User: The target is a pentapeptide repeat-containing protein from Streptomyces.

Target sequence: MARCNFKYATLDVADFSGGALVLSDLSGARTRSANFSNTLLSGSNFSRAHMEGVNLTDARLGTRGSGARQVAAANLTDASLQSANLTRADLRGVNLTRAVLNGANLTDANLAGASLRGANLANNVYNDHVSLNAADLRGADLRGVDFSSADLRGADLSGAKLTGAQFKGAKVDKNTRGMPAS

Starting minibinder: MVTVTIKFKALDSDESVEVTAKLKDGESATHTFTLKSGATVTVTVTKKSGSDEVDIDLELSDNAKLKITIEVED

Predicted complex (target, then binder):
Amino acid sequence: MARCNFKYATLDVADFSGGALVLSDLSGARTRSANFSNTLLSGSNFSRAHMEGVNLTDARLGTRGSGARQVAAANLTDASLQSANLTRADLRGVNLTRAVLNGANLTDANLAGASLRGANLANNVYNDHVSLNAADLRGADLRGVDFSSADLRGADLSGAKLTGAQFKGAKVDKNTRGMPAS
Amino acid sequence: MVTVTIKFKALDSDESVEVTAKLKDGESATHTFTLKSGATVTVTVTKKSGSDEVDIDLELSDNAKLKITIEVED
Repeated sequence: MARCNFKYATLDVADFSGGALVLSDLSGARTRSANFSNTLLSGSNFSRAHMEGVNLTDARLGTRGSGARQVAAANLTDASLQSANLTRADLRGVNLTRAVLNGANLTDANLAGASLRGANLANNVYNDHVSLNAADLRGADLRGVDFSSADLRGADLSGAKLTGAQFKGAKVDKNTRGMPAS
Repeated sequence: MVTVTIKFKALDSDESVEVTAKLKDGESATHTFTLKSGATVTVTVTKKSGSDEVDIDLELSDNAKLKITIEVED
């Protein structure tokens, strides 16, 4: 299995769709508007990457395999993901600590067990809201996250760590689960 | 020995370039080429000693609009 070294690379608008970059190093890379749709990305390091507008639709960043062959979830710590499309992405267990997600689309994403500590979920410069519509956030670490601008309709936060999270202003509906009692 | 094939297909034309390297443990190969658009690609492939891993170092100019496919065969 090939490990790719793209550390600090310039990969804006590159198309990796349908491929695999398992255990690859993209830390600090520029991948603005790159296409990673349907790409297997487990174990890959995107820490501090510049990924504005990236297409991660249906991408698989979560933990893969079992036992000795298990591949950890991708690392997106401090990544710039403004306006990224993460629709239906598998993000189970991923580290999004301090990621910049302004205006990102996480509709139908699986974020079970992911960490969003310190992530920015404000609107982007075009006033687009973050969408977590129908997202799976079960068991996620959401402590201190400000959801006041986010769309949480249909999201499942059951078992999530919510200490200090702000929900006043978030869009919710009858299908949103696991919200703090109010 | 591993064979690494990397295909670069332009997104805005029919242009494609394929790079193939056959590498023993510890060997590296570097290929540099310029697309008709003026975009440059430098790829270095290294077979790591004592493992099945291949490091691929890829440098693309800012104007490279490429689909990139990577295949590794033993």

Every structure and binding outcome discussed here is a computed prediction, not a measurement.

What happens when the binder takes V54R and L66A together?

Expert: Predicted binding is reduced. In the starting design, V54 forms a backbone hydrogen bond with target R3, and L66 does the same with target D15. The variant has no reliable pose. Changing these side chains may unsettle the strands that present those backbones, but neither edit can be singled out.

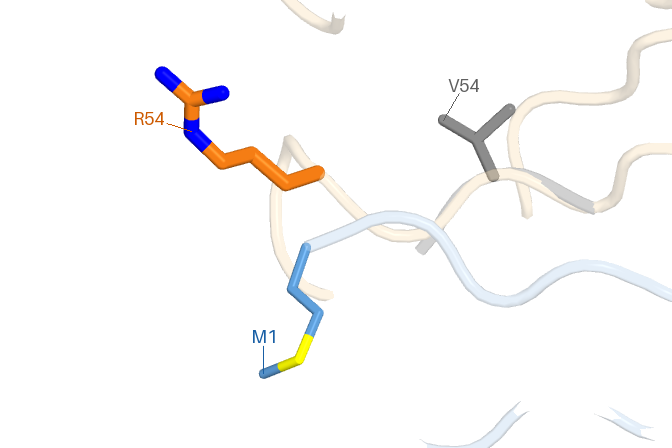
V54R near target M1, with the variant overlaid on the earlier pose; in close-ups the old side chain is gray, the new one orange and target residues blue. In every panel, a dashed line is a polar contact in that particular model; a bond that most other predictions lack is treated as absent in the text.

User: What about E53S with I68M?

Expert: This pair is predicted to weaken binding. E53 forms a salt bridge with target R3, while I68 rests against target F16 and pairs its backbone with D15. Serine lacks the charge and methionine is more flexible than isoleucine. Either could matter, and the variant's placement is uncertain.

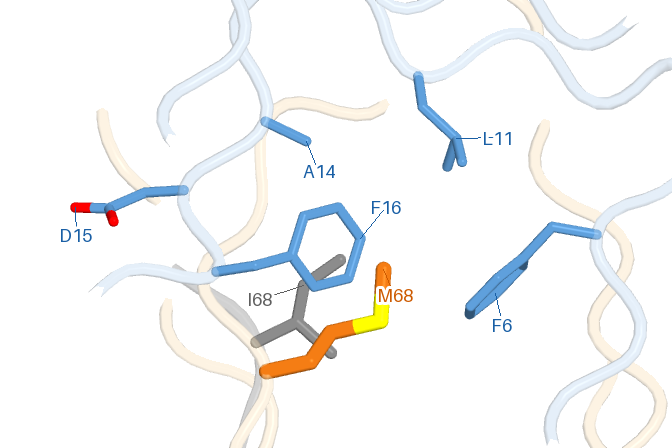
I68M with target F6, L11, A14, D15 and F16.

User: And D62E?

Expert: Predicted binding is essentially unchanged. D62, in a loop, only grazes target T10, and the longer glutamate finds no lasting partner. The starting sequence remains the working design.

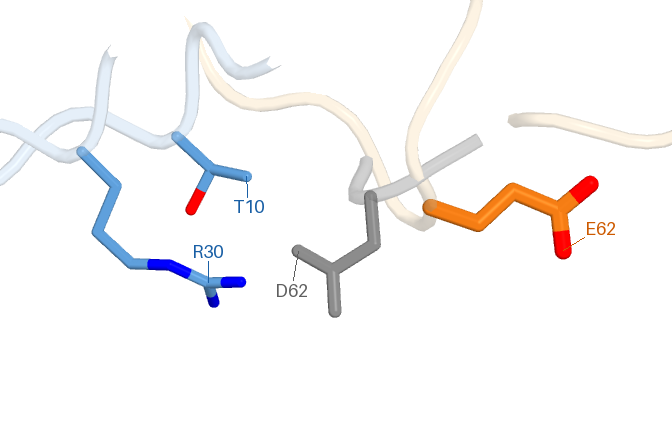
D62E with target T10 and R30.

User: How does I56M fare?

Expert: Predicted affinity stays about level. I56 lies against target A2 and C4 and makes a backbone hydrogen bond with N5. Methionine is also hydrophobic, which may explain the tolerance, but the pose is too uncertain to show whether those contacts survive. The edit is not kept.

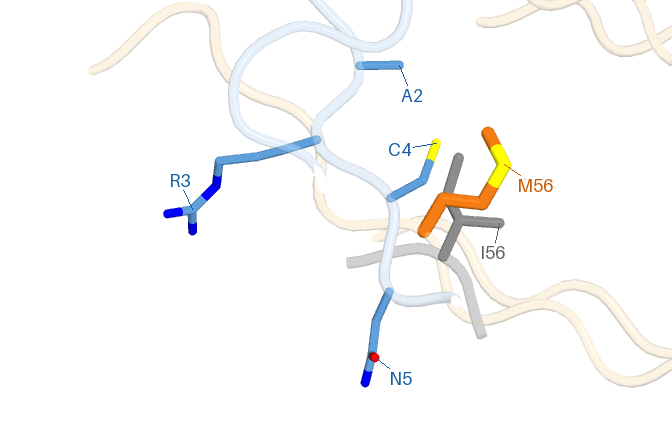
I56M with target A2, R3, C4 and N5.

User: And I56V together with K67L?

Expert: Predicted affinity falls. Valine offers less surface to target A2 and C4. Leucine cannot reproduce K67's salt bridge to target D15 or its hydrogen bonds to S17. Both losses are plausible causes, though no dependable pose emerges and the edits cannot be separated.

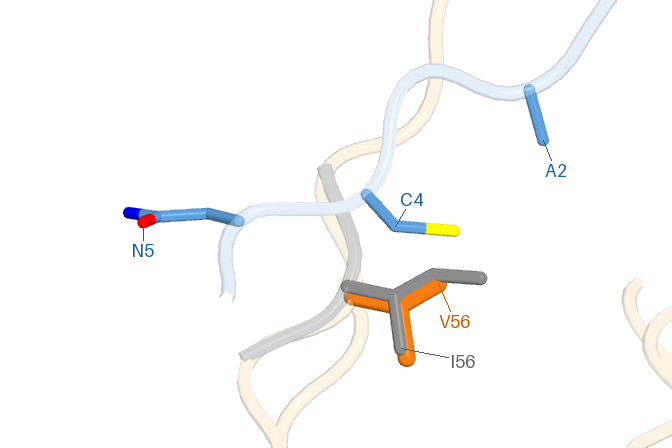
I56V with target A2, C4 and N5, the variant overlaid on the earlier pose.

User: What does A39S do?

Expert: Predicted binding is improved, and S39 enters the working design. Neither alanine nor serine at this position in the fourth strand touches the target consistently, so the contacts do not explain the gain.

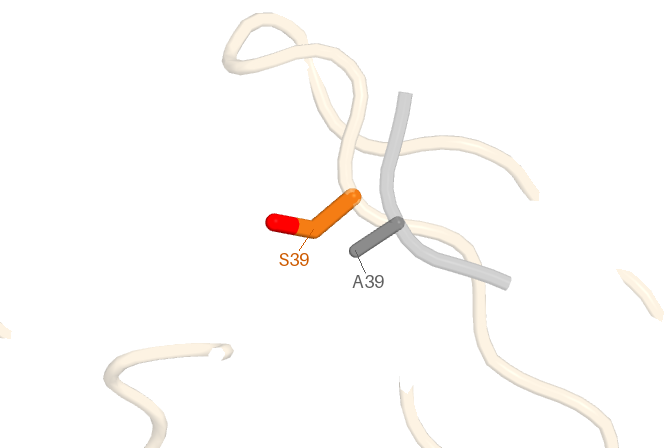
A39S, with no target residue close enough to draw.

User: What about L58F?

Expert: Predicted affinity rises sharply, and F58 is carried forward. In the working design, L58 in the fifth strand contacts target F6 and L11. Phenylalanine instead lies against C4 and F6, and its backbone hydrogen-bonds with N5. The broad ring probably fills this hydrophobic patch better and steadies the strand pairing.

Elsewhere, binder D55 gains a salt bridge with target R3, and I56 gains packing on target A2. The gain comes despite binder K48 approaching the like-charged R3 and binder D62 losing a salt bridge with target R30.

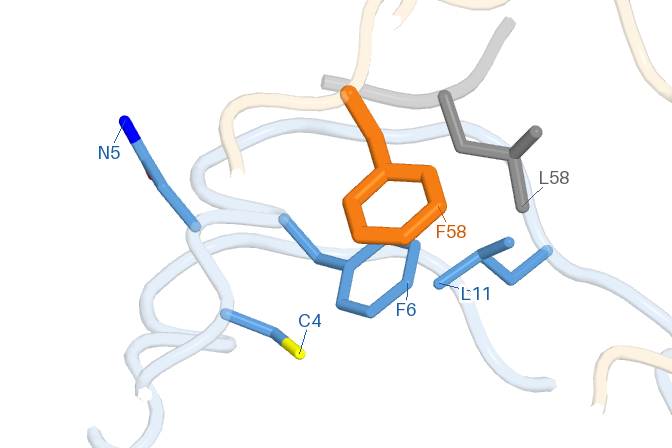
L58F with target C4, N5, F6 and L11.

User: What if that position then takes F58V?

Expert: The edit is predicted to weaken binding greatly. Valine still touches target F6 but loses C4 and the backbone bond to N5. Binder I70 picks up C4, yet I56, D57 and N63 lose contacts with target A2, N5 and T10, respectively. Valine seems too small to hold this stretch in place.

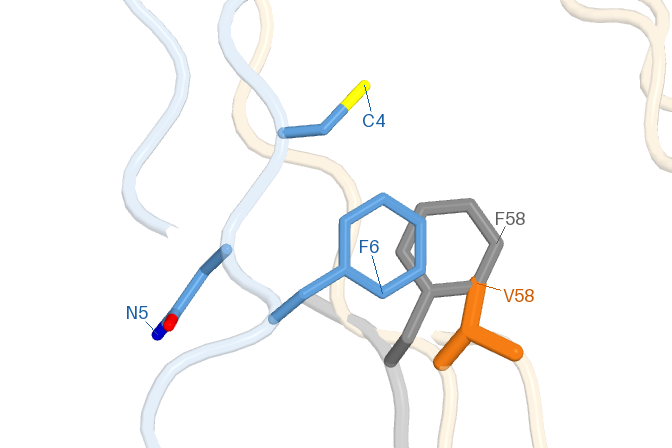
F58V with target C4, N5 and F6.

User: And S49D?

Expert: Predicted binding barely shifts. This loop position has no persistent target contact as serine or aspartate, so the added charge appears to find no partner. S49 stays.

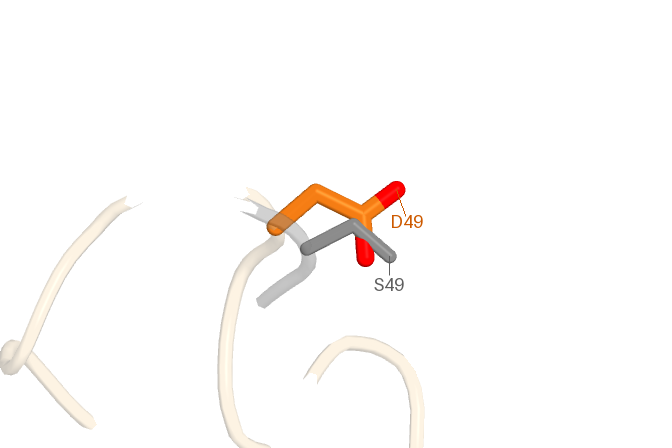
S49D, with no target residue within drawing range.

User: How do E53Q and I56T fare together?

Expert: Predicted affinity drops steeply. Glutamine removes the charge that pairs with target R3. Threonine puts a hydroxyl where I56 packs against target A2 and C4, amid backbone bonds to R3 and N5. Polarity may suit that spot poorly, but the variant cannot be placed reliably and either edit could contribute.

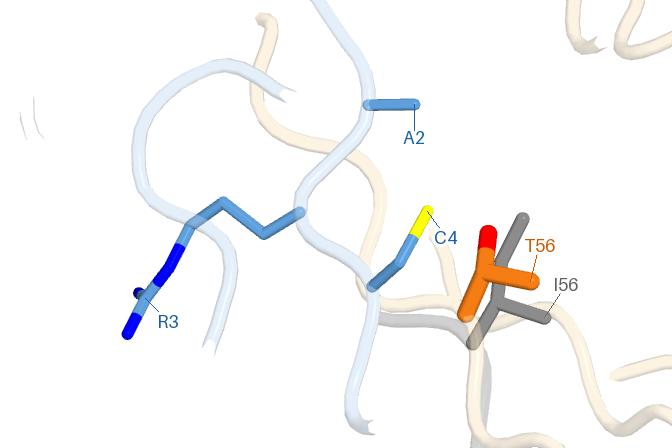
I56T with target A2, R3 and C4.

User: What does N63Q do?

Expert: Predicted binding is reduced. Both residues sit against target T10 and D12, but only asparagine hydrogen-bonds to the backbone of D12. Binder I68 also loses contact with target F6. Glutamine's extra methylene probably carries the amide out of position.

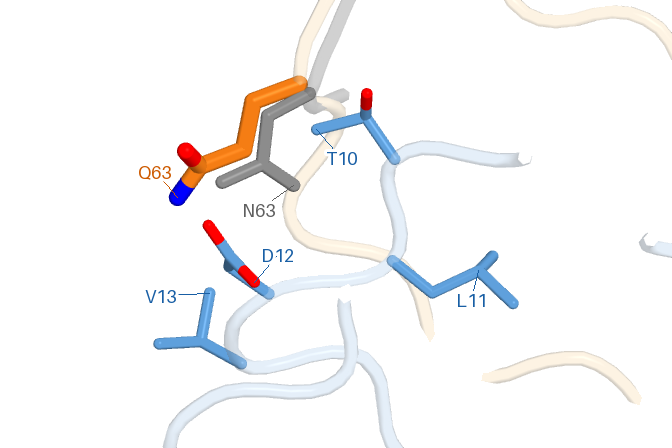
N63Q with target T10, L11, D12 and V13.

User: And I68T?

Expert: A large loss of binding is predicted. I68, in the sixth strand, packs against target F6 and F16 while pairing its backbone with D15. The variant has no trustworthy pose. Threonine keeps the branched shape but is smaller and polar, suggesting that these rings need a substantial hydrophobic partner.

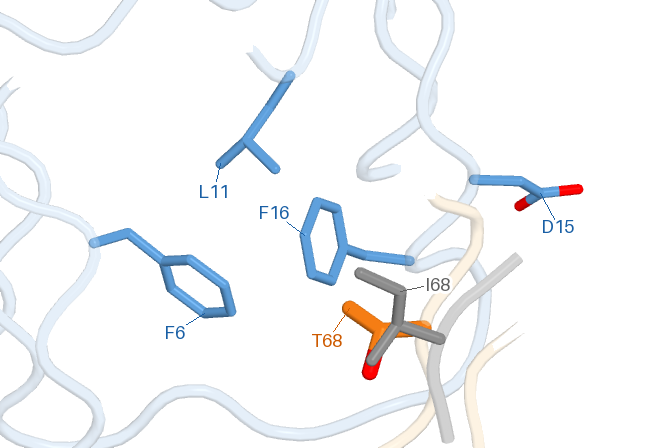
I68T with target F6, L11, D15 and F16.

User: What about L60M?

Expert: It is predicted to weaken binding. Leucine and methionine both contact target L11, so the contacts alone do not explain the difference. The branched leucine may simply fit more snugly.

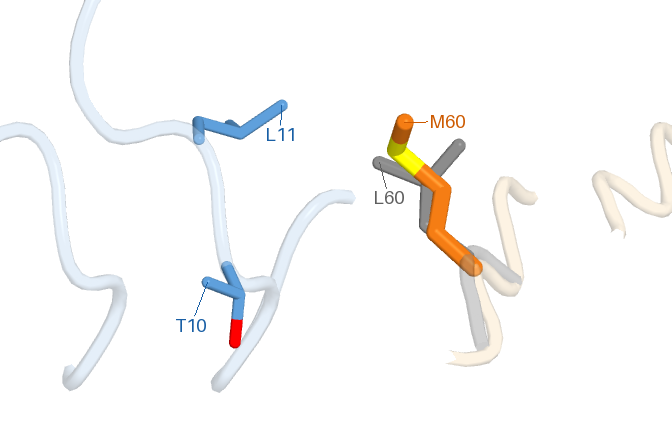
L60M with target T10 and L11.

User: And I56Y?

Expert: Predicted binding is much reduced, and the pose becomes uncertain. Isoleucine fits against target A2 and C4 with its backbone bonded to R3 and N5. Since the slender methionine is tolerated in an earlier background, tyrosine's rigid, hydroxyl-bearing ring may be too bulky or polar here.

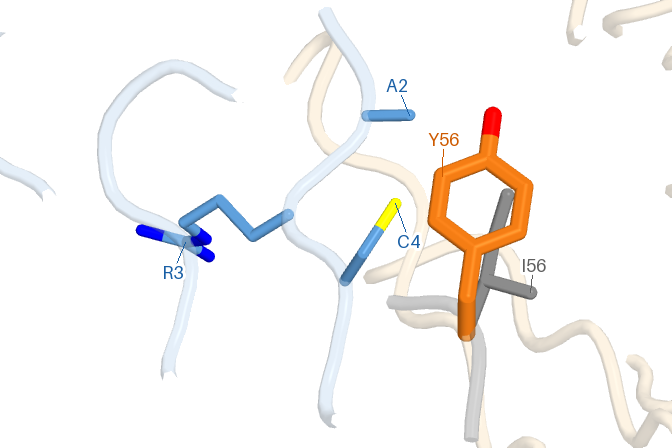
I56Y with target A2, R3 and C4, the variant overlaid on the earlier pose.

User: What happens with E53Y and K67R?

Expert: The pair is predicted to strengthen binding, and both edits join the working design. Y53 trades the salt bridge with target R3 for packing against M1, R3 and L23, so a negative charge is not essential there. R67 keeps lysine's packing and salt bridge with target D15 and its hydrogen bond to S17, and adds a bond to the S17 backbone. Binder K48 also no longer sits close to R3. Wider packing, arginine's extra hydrogen-bond donors and less repulsion could all help, so neither edit earns the credit alone.

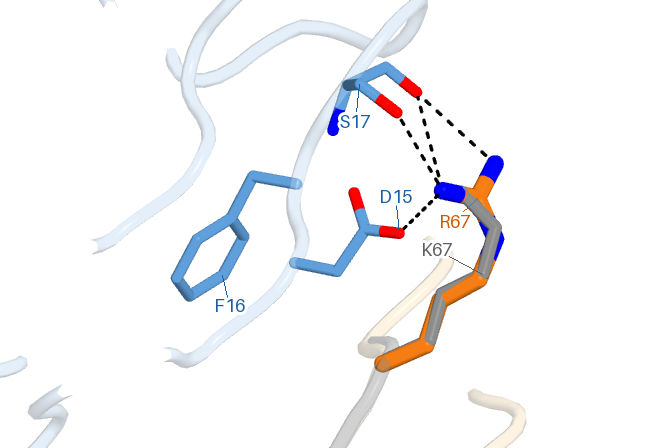
K67R with target D15, F16 and S17.

User: What does F58L do in this background?

Expert: Predicted affinity falls a long way. Leucine touches target L11, giving up C4, F6 and the backbone bond to N5. The binder's own L11 gains contact with target D15, but V54, I56 and D57 lose contacts with target M1, A2 and N5, respectively. As with valine, removing the ring appears to loosen the whole strand.

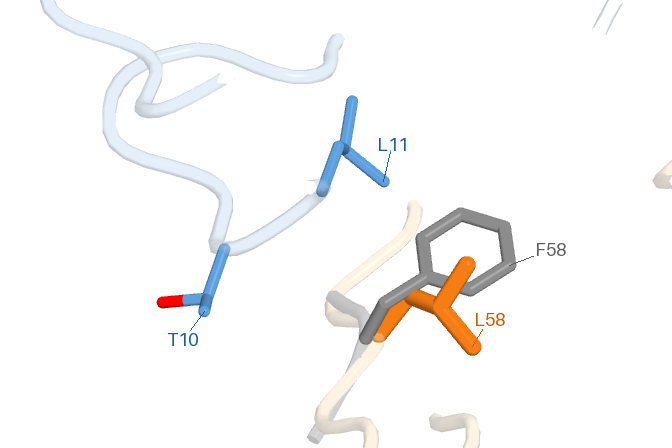
F58L with target T10 and L11, the old binder overlaid on the new pose.

User: And I70V?

Expert: Predicted binding is about the same. I70 only brushes target A2, C4 and L21, and valine still brushes A2 and C4. Such light contact apparently contributes little, and I70 is retained.

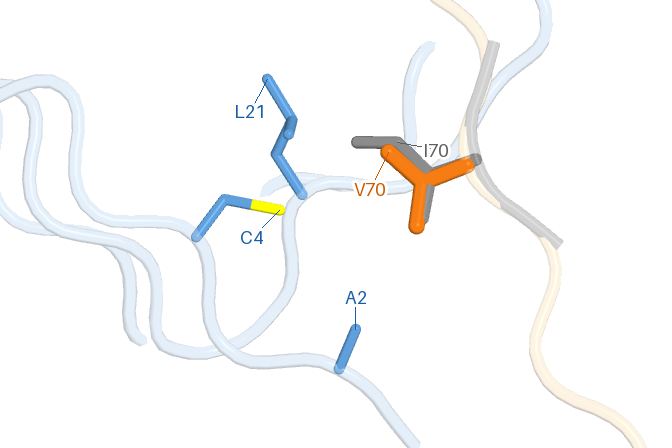
I70V with target A2, C4 and L21.

User: Which design comes out best, and what does this target want?

Expert: The best design carries A39S, E53Y, L58F and K67R. Its predicted binding is far stronger than the starting design's, and its interface is modelled with confidence.

Final sequence: MVTVTIKFKALDSDESVEVTAKLKDGESATHTFTLKSGSTVTVTVTKKSGSDYVDIDFELSDNAKLRITIEVED

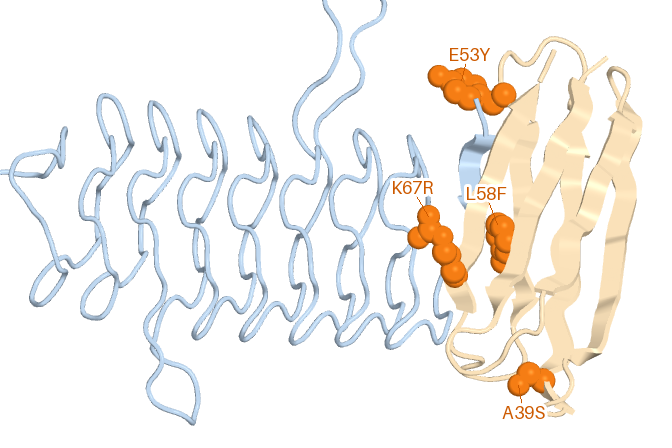
The final complex, with the target pale blue, the binder pale orange and side chains that differ from the start shown as orange spheres.

The predictions favor a binder whose fifth strand pairs backbones with target M1, R3 and N5, and whose sixth strand pairs with target D15. Hydrophobic side chains fill in between. The clearest preference is for phenylalanine at binder position 58, against target C4 and F6. Isoleucine suits position 56, against A2 and C4, and position 68, against F6 and F16, while leucine suits position 60, against target L11.

Around that core, the models favor asparagine at 63 to reach the backbone of target D12. They also favor the combination of tyrosine at 53, over target M1, R3 and L23, with arginine at 67, beside D15 and S17. Binder D55 and D57 supply polar contacts to target R3 and N5, though neither is varied. Serine at 39 is favored for no visible reason, while the conservative edits at 62 and 70 and the added charge at 49 make little difference.

The predictions argue against smaller aliphatic residues at 58, a bulky ring at 56, a small polar residue at 68, methionine at 60 and a longer amide at 63. Threonine at 56 and loss of the positive charge at 67 also look unfavorable, but that evidence comes only from paired edits.